Shaping an antibody against a Deinococcus antidote protein

A helical phenylalanine near the N-terminus is the landmark of this site on a putative addiction module antidote protein from Deinococcus. The binder, an antibody Fv, starts with several heavy-chain side chains gathered around that ring.

Target: MRTYRKFQDALIDELRADPEQAFAYLQVALEEFDQDGDLQHLMLAVRNVAEARGGVPELARQVGIGKTSLYKALSEDGNPTLSTISAVLHGLGYRLALAPAQPRAAS

Starting design: VH: QVQLVQSGAEVKKPGSSVKVSCKASGYTFTFRLIHWVRQAPGQGLEWIGVIAPSNGVAAYNQKFKGRATITADKSTSTAYMELSSLRSEDTAVYYCARASRHDYFGDYTLDVWGQGTLVTVSS VL: QIQLTQSPSSLSASVGDRVTITCSASSSNKYLYWYQQKPGKAPKAWIYKASNLASGVPSRFSGSGSGTDYTLTISSLQPEDFATYYCQQNYNGISTFGGGTKVEIK

Modelled complex:
Amino acid sequence: MRTYRKFQDALIDELRADPEQAFAYLQVALEEFDQDGDLQHLMLAVRNVAEARGGVPELARQVGIGKTSLYKALSEDGNPTLSTISAVLHGLGYRLALAPAQPRAAS
Amino acid sequence: QVQLVQSGAEVKKPGSSVKVSCKASGYTFTFRLIHWVRQAPGQGLEWIGVIAPSNGVAAYNQKFKGRATITADKSTSTAYMELSSLRSEDTAVYYCARASRHDYFGDYTLDVWGQGTLVTVSS
Amino acid sequence: QIQLTQSPSSLSASVGDRVTITCSASSSNKYLYWYQQKPGKAPKAWIYKASNLASGVPSRFSGSGSGTDYTLTISSLQPEDFATYYCQQNYNGISTFGGGTKVEIK
């Protein structure tokens, strides 16, 4: 068993135990994406929350997407459509929204 | 502001232990790994270990052979590194540093460092 | 077990010189990272994923390489560039630093 898998499991357990932290975690991931454009790391964050909320297979059933397609969308190689991202977020209990851009992002 | 603030300098006798603290602020403590790195005078950087603050899982450089213990306290957003059985060779500046990303796959830099804690081991 | 070997361990150079620092890994791995450290200060993240400059790093710095052999180059050395540079990799939860290259004023 690799050490980084143990670290990821610990994160998922925390997100499972605290839904408010799961939301904050996604906001941090989105802020990172806003700064560097790294879609793949954003999708991995969504996957971690999905794993915390009953797993990717159950989410796939809820949103009407095949399990294989959803795992691909939420992977390092994923490039999901906006429609897919919206559907996944709704399945997790969230929605897309706009905020005004700031001159300088806070860390 | 993201900050890591470390405890102050220490002077220790050989054979004793030291515990250095690292208080995090400006981000969610449990979302990033914390690393410990030391630097002896005039020497390079030496990695000690890492902790996932969410559940305390840690990994260590084998060189320290069970002398180092890294812990985290989520309630105070503070990580600790304890080094036991101190020797003069352990005289160094000890740094904590956080991983630059929220995931744990090793694709990150150490983007924020504490100010360093000088530990001097002398008789 | 990953070992990172930096070369040279130190060098003396003048303002305006082109400087090249190398880092060799004992086995092929993921990306390599670079840090700059000035005396009395903590290291700063400098180059990530072998070739991407961290925020605020001047464009005279560049990184290249893949597999086991990596370089950091300063195209025209400036007074603020006199520092020690470290390479670093993460592997299977373990982090490793190179021995460092001290860039000194001639």

Numbering runs sequentially along each chain, and the baseline is the best design so far. All structures and binding outcomes here are computed predictions, not measurements.

Relative to the starting design, would heavy-chain F31V, in CDR-H1, be expected to raise or lower binding?

Result: Raise it, most likely. Phenylalanine lies against target Gln21, Ala24, Tyr25 and Val28, whereas valine keeps only Val28. Elsewhere, heavy-chain Ala59 meets the landmark, target Phe7, so the smaller side chain may let the antibody settle better. F31V joins the baseline.

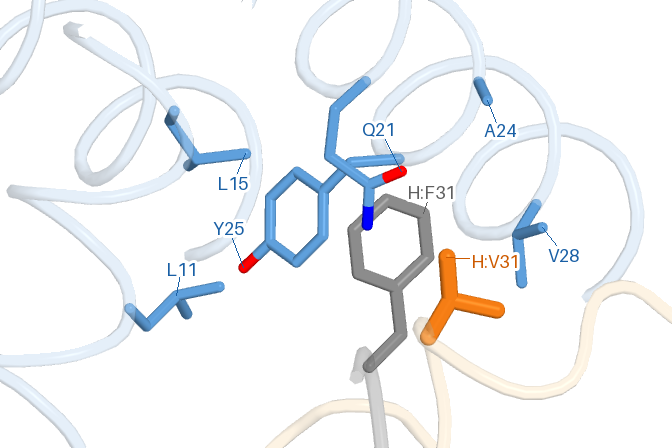
Heavy-chain F31V, with the old side chain gray, the new one orange, and target residues including Gln21, Tyr25 and Val28 blue. Here and below, any dashes link polar atoms that lie close in one sampled model; only those that persist from model to model count as bonds in the text.

Is heavy-chain S100N, in CDR-H3, affinity-enhancing, affinity-reducing or affinity-neutral?

Result: Affinity-neutral, by prediction. Both small polar residues only graze target Glu32, which may explain the indifference. Heavy-chain Tyr104 trades target Leu11 for Thr3 and Tyr4 with no evident benefit. The baseline keeps serine.

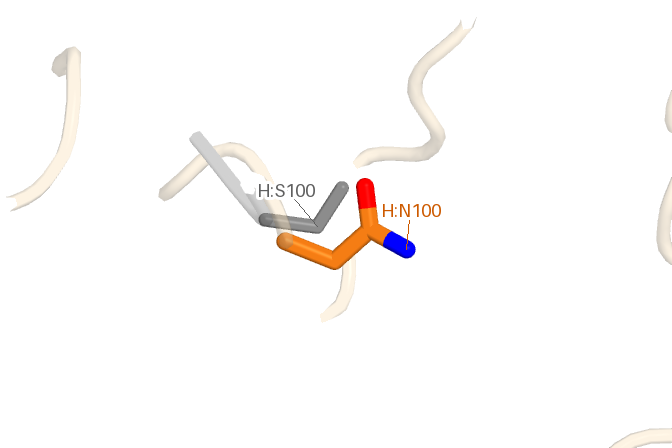
Heavy-chain S100N, with no target residue near enough to draw.

Does the heavy-chain H102P variant, in the same loop, bind more tightly than the baseline?

Result: No, it is predicted to bind far less tightly. Histidine rests against target Tyr25, Ala29 and Ala45 and hydrogen-bonds to Glu32. The variant cannot be placed reliably, perhaps because proline restricts the loop's backbone and cannot donate a hydrogen bond. It is dropped.

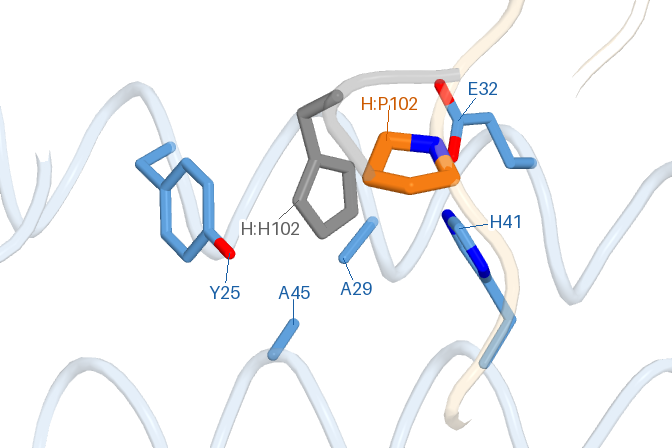
Heavy-chain H102P, laid onto the earlier design's pose beside target Tyr25, Ala29, Glu32 and Ala45.

Is pairing heavy-chain R101K with H102V harmful or helpful?

Result: Very harmful to predicted binding. In the baseline, the arginine forms salt bridges with target Glu32 and Asp36, beside the histidine's contacts. The variant yields no dependable complex. Lysine keeps the charge but lacks arginine's broad hydrogen-bonding tip, and valine is short and branched, so either could be responsible. Neither is kept.

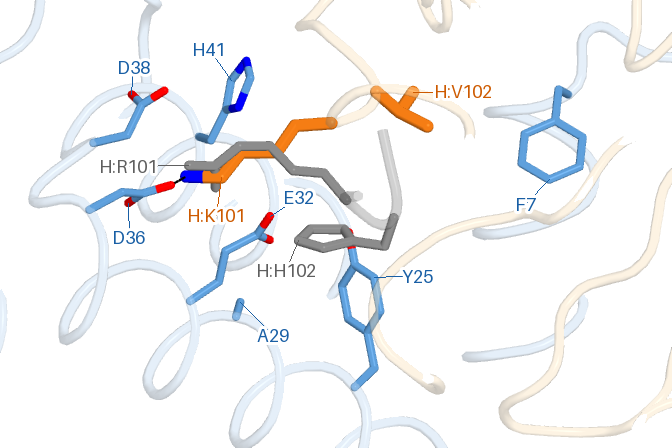
Heavy-chain R101K and H102V with target Tyr25, Glu32, Asp36 and His41.

Would heavy-chain H102M with D103L be expected to raise or lower binding?

Result: Raise it, most likely. Methionine retains target Tyr25 and Ala29, exchanges Ala45 for Val28, and lies along Glu32, with a backbone hydrogen bond to that residue. Leucine touches target Leu11, whereas aspartate touched His41. Heavy-chain Arg101 loses its bridge to target Glu32, but heavy-chain Asp107 no longer sits near the like charge of target Asp38. Nonpolar side chains plausibly suit this largely hydrophobic surface, though neither mutation can take sole credit. Both enter the baseline.

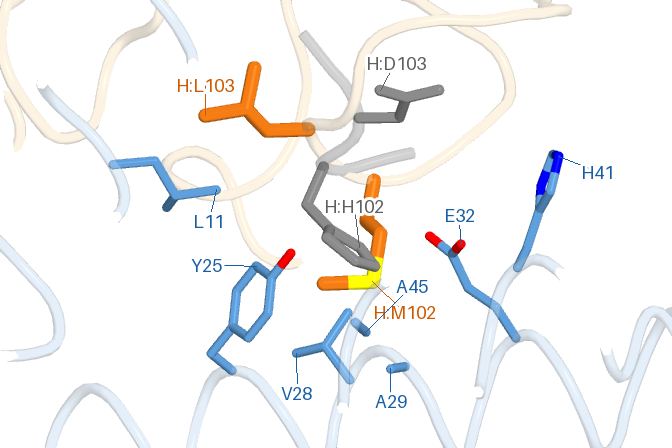
Heavy-chain H102M and D103L with target Leu11, Tyr25, Val28, Glu32 and His41.

How would you categorise heavy-chain N55K, in CDR-H2: affinity-enhancing, affinity-reducing or affinity-neutral?

Result: Strongly affinity-reducing, as modelled. Asparagine hydrogen-bonds to target Glu14. Lysine leans on target Ala10 and Glu14 without forming a salt bridge, and the backbone hydrogen bond between heavy-chain Ala58 and target Lys6 disappears. A long, charged side chain may fit poorly here despite the nearby acid. The baseline stands.

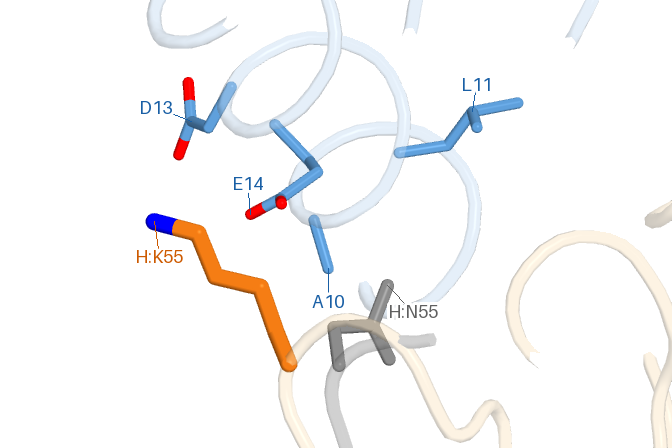
Heavy-chain N55K with target Ala10, Leu11, Asp13 and Glu14.

Does the light-chain G93M variant, in CDR-L3, bind more tightly than the baseline?

Result: Yes, far more tightly in the prediction. Glycine makes no lasting contact, while methionine reaches target Thr3, Tyr4 and Phe7. Light-chain Tyr91 and Asn92 now touch target Met1, and Asn92 hydrogen-bonds to the backbone of target Thr3, although some neighbouring packing is lost. The flexible nonpolar side chain probably fills unused space. G93M is carried forward.

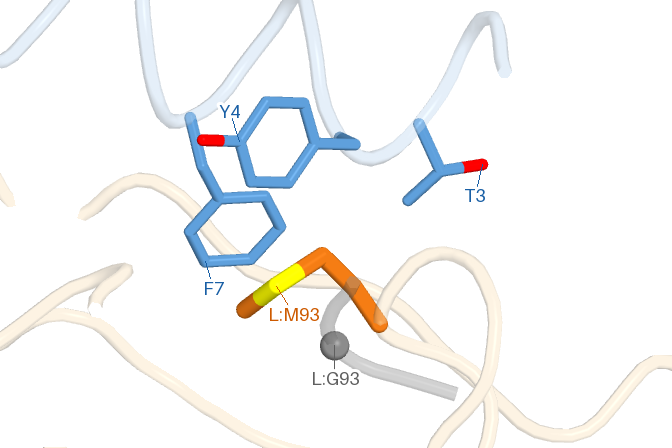
Light-chain G93M with target Thr3, Tyr4 and Phe7.

Is heavy-chain N55L with light-chain N92Y harmful or helpful?

Result: Very harmful, the prediction suggests. Leucine contacts target Ala10, Leu11 and Glu14, but the hydrogen bonds to Glu14 from heavy-chain Asn55 and Ser54 vanish. Light-chain Asn92 touches target Met1 and Thr3 and bonds to the backbone of Thr3 and Tyr4, whereas tyrosine simply rests against Tyr4. Lost hydrogen bonds may be the cost, but each mutation's share is unknown. Both are discarded.

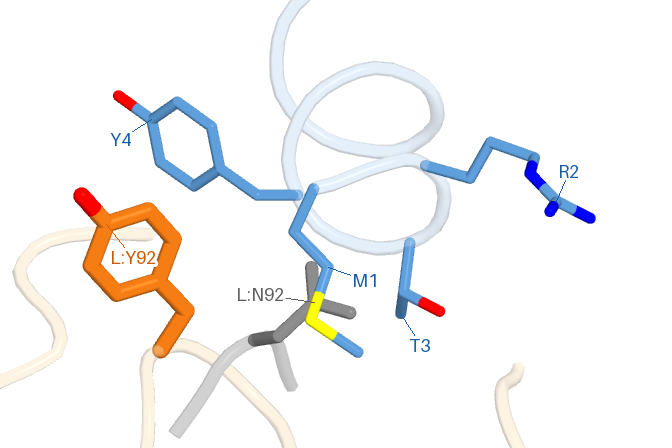
Light-chain N92Y with target Met1, Arg2, Thr3 and Tyr4.

Would heavy-chain R32H, in CDR-H1, with light-chain M93H be expected to raise or lower binding?

Result: Lower it greatly, most likely. The heavy-chain histidine gives up arginine's salt bridge to target Glu32 and finds no stable partner. The light-chain histidine keeps target Phe7 but loses Thr3 and Tyr4. Histidine may lack the reach at either position, and the baseline is unchanged.

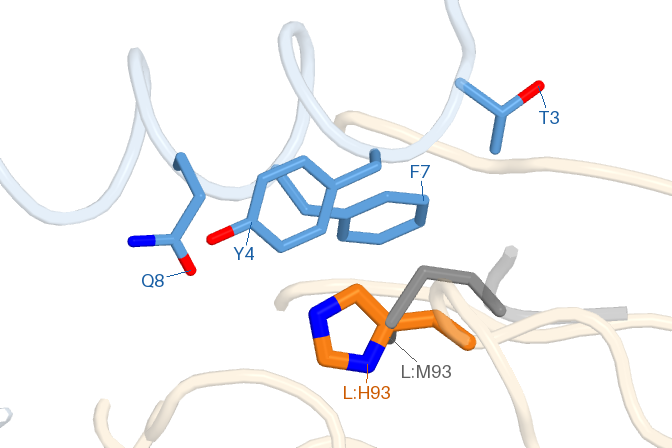
Light-chain M93H with target Thr3, Tyr4, Phe7 and Gln8.

Is heavy-chain R101D affinity-enhancing, affinity-reducing or affinity-neutral?

Result: Affinity-reducing, as computed. Arginine forms salt bridges with target Asp36 and Asp38 and hydrogen-bonds to His41. Aspartate merely touches His41, and heavy-chain Met102 loses its hold on target Glu32. A negative charge presumably suits this acidic patch poorly, so arginine stays.

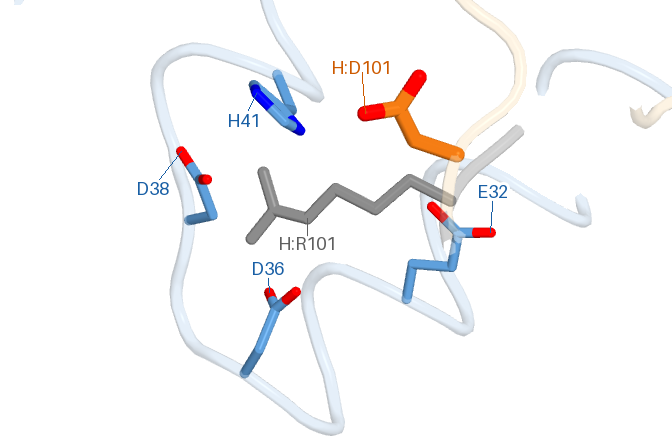
Heavy-chain R101D with target Glu32, Asp36, Asp38 and His41.

Does a variant with heavy-chain V57W, in CDR-H2, and light-chain N92P bind more tightly than the baseline?

Result: No, far weaker binding is expected. Valine sits against target Lys6 and Phe7, and asparagine holds the target's N-terminal backbone. No trustworthy arrangement emerges for the variant, so crowding by tryptophan or loop distortion by proline can only be guessed at. Neither is retained.

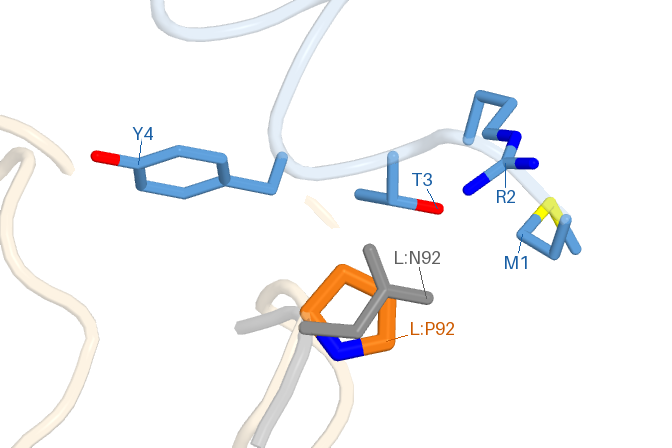
Light-chain N92P with target Met1, Arg2, Thr3 and Tyr4.

Is heavy-chain N55H, together with T109N in CDR-H3, harmful or helpful?

Result: Helpful to predicted binding. Histidine trades the hydrogen bond to target Glu14 for one to the backbone of Phe7, and nestles against Phe7, Ala10 and Leu11. Target Glu14 also loses heavy-chain Ser54 but gains a salt bridge with heavy-chain Lys74, in the framework. Heavy-chain position 109 has no persistent contact before or after. A compact ring that both packs and hydrogen-bonds is an appealing explanation, but N55H is not tested alone. Both mutations join the baseline.

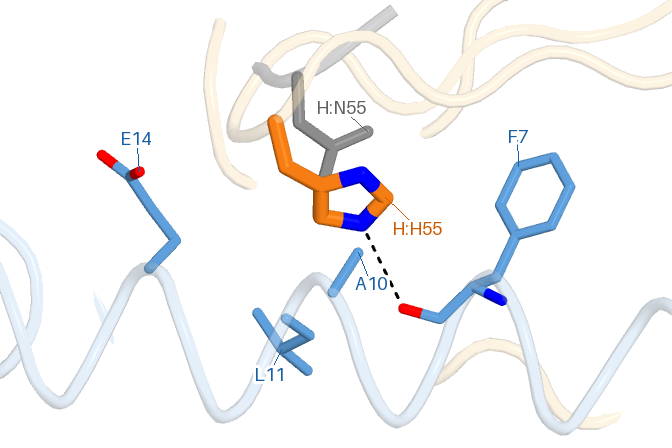
Heavy-chain N55H with target Phe7, Ala10, Leu11 and Glu14.

Would heavy-chain R101M with light-chain M93F be expected to raise or lower binding?

Result: Lower it sharply, most likely. The heavy-chain methionine touches target Glu32 and His41 but cannot replace the salt bridges to Asp36 and Asp38. The light-chain phenylalanine keeps target Tyr4 and Phe7 and loses Thr3. The antibody also shifts, with CDR-H1 leaving target Val28 for Gln21 and Glu14, and heavy-chain His55 losing its hydrogen bond. Lost charge, added bulk or both may be responsible. The variant is set aside.

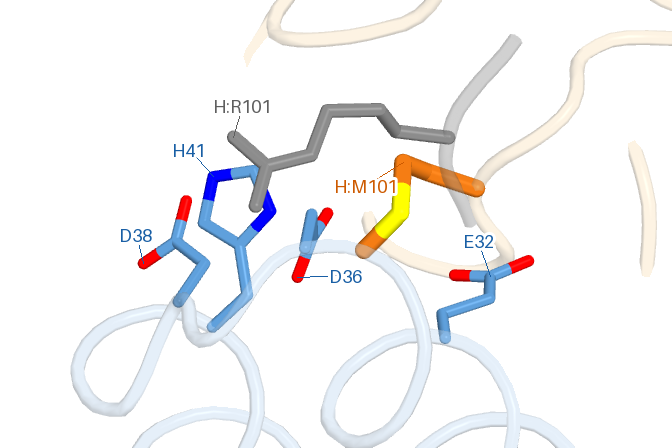
Heavy-chain R101M with target Glu32, Asp36, Asp38 and His41.

Which category fits heavy-chain R32N with V57W: affinity-enhancing, affinity-reducing or affinity-neutral?

Result: Strongly affinity-reducing, by prediction. The mutations remove the arginine that pairs with target Glu32 and enlarge the residue beside target Lys6 and Phe7. Again a variant containing V57W has no reliable placement, which casts suspicion on tryptophan without isolating it. The baseline holds.

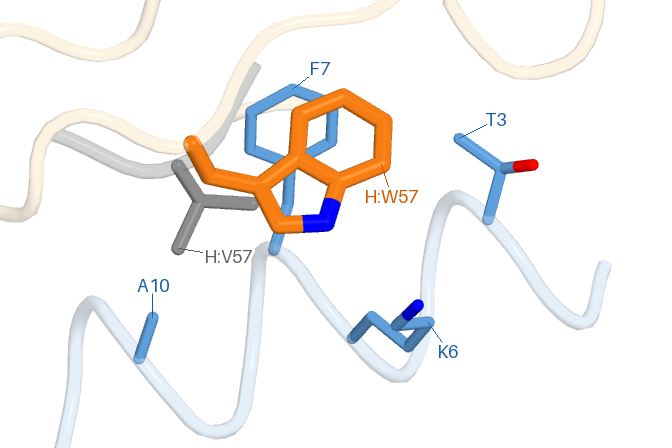
Heavy-chain V57W with target Thr3, Lys6, Phe7 and Ala10.

Does a variant with heavy-chain F105I, in CDR-H3, and light-chain N92T bind more tightly than the baseline?

Result: No, much less tightly, as modelled. Phenylalanine spans target Tyr4 and Leu44, while isoleucine reaches only Tyr4, and heavy-chain Leu103 loses Leu44 too. Threonine just brushes the target's N-terminus, without asparagine's hydrogen bonds. A new salt bridge from light-chain Lys49 to target Asp38 apparently cannot compensate. Neither mutation is kept.

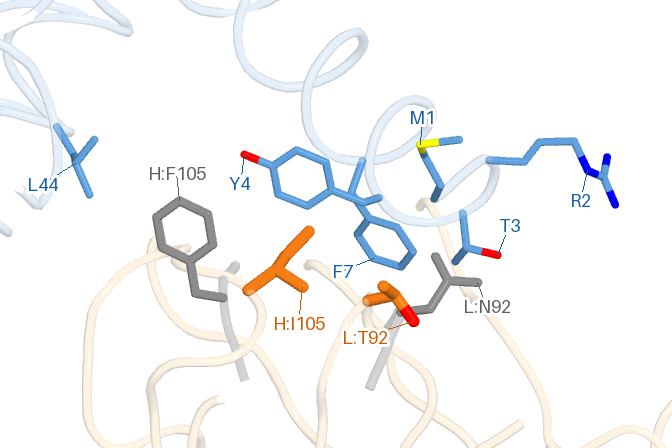
Light-chain N92T and heavy-chain F105I with target Met1, Thr3, Tyr4 and Leu44.

The best design overall carries heavy-chain F31V, N55H, H102M, D103L and T109N, plus light-chain G93M. It is predicted to bind far better than the start, with a confidently modelled interface.

Final design: VH: QVQLVQSGAEVKKPGSSVKVSCKASGYTFTVRLIHWVRQAPGQGLEWIGVIAPSHGVAAYNQKFKGRATITADKSTSTAYMELSSLRSEDTAVYYCARASRMLYFGDYNLDVWGQGTLVTVSS VL: QIQLTQSPSSLSASVGDRVTITCSASSSNKYLYWYQQKPGKAPKAWIYKASNLASGVPSRFSGSGSGTDYTLTISSLQPEDFATYYCQQNYNMISTFGGGTKVEIK

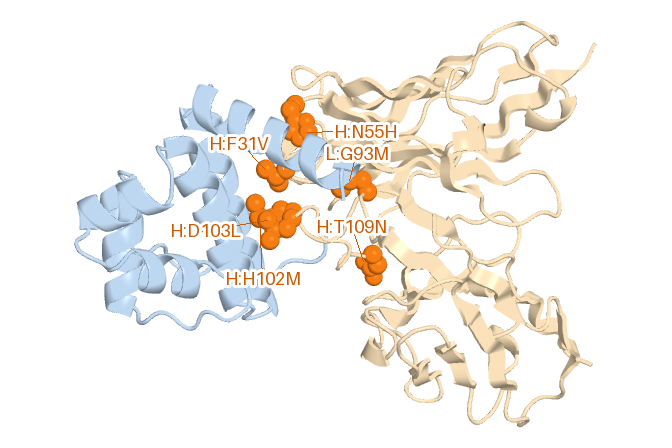
The final complex, with the target pale blue, the binder pale orange and side chains that differ from the start as orange spheres.

What does this target want from a binder? The predictions favor a nonpolar enclosure for target Phe7, built from heavy-chain Leu33, Ala52, Val57, Ala59 and Tyr104 and a flexible methionine at light-chain 93. Beside it, they favor compact hydrogen-bonding residues that engage the target's backbone, namely heavy-chain His55 and light-chain Asn92.

Target Tyr25 and Val28 are best served by a small hydrophobic residue at heavy-chain 31 and a longer, flexible one at 102, while heavy-chain Leu103 and Phe105 cover target Leu44. The target's acidic Glu32, Asp36 and Asp38 favor arginines at heavy-chain 32 and 101.

Single mutations argue against lysine at heavy-chain 55, aspartate at 101 and proline at 102. With less certainty, because the evidence comes from pairs, the predictions also discourage tryptophan at heavy-chain 57 and replacing heavy-chain Arg32 or Phe105, or light-chain Asn92 or Met93.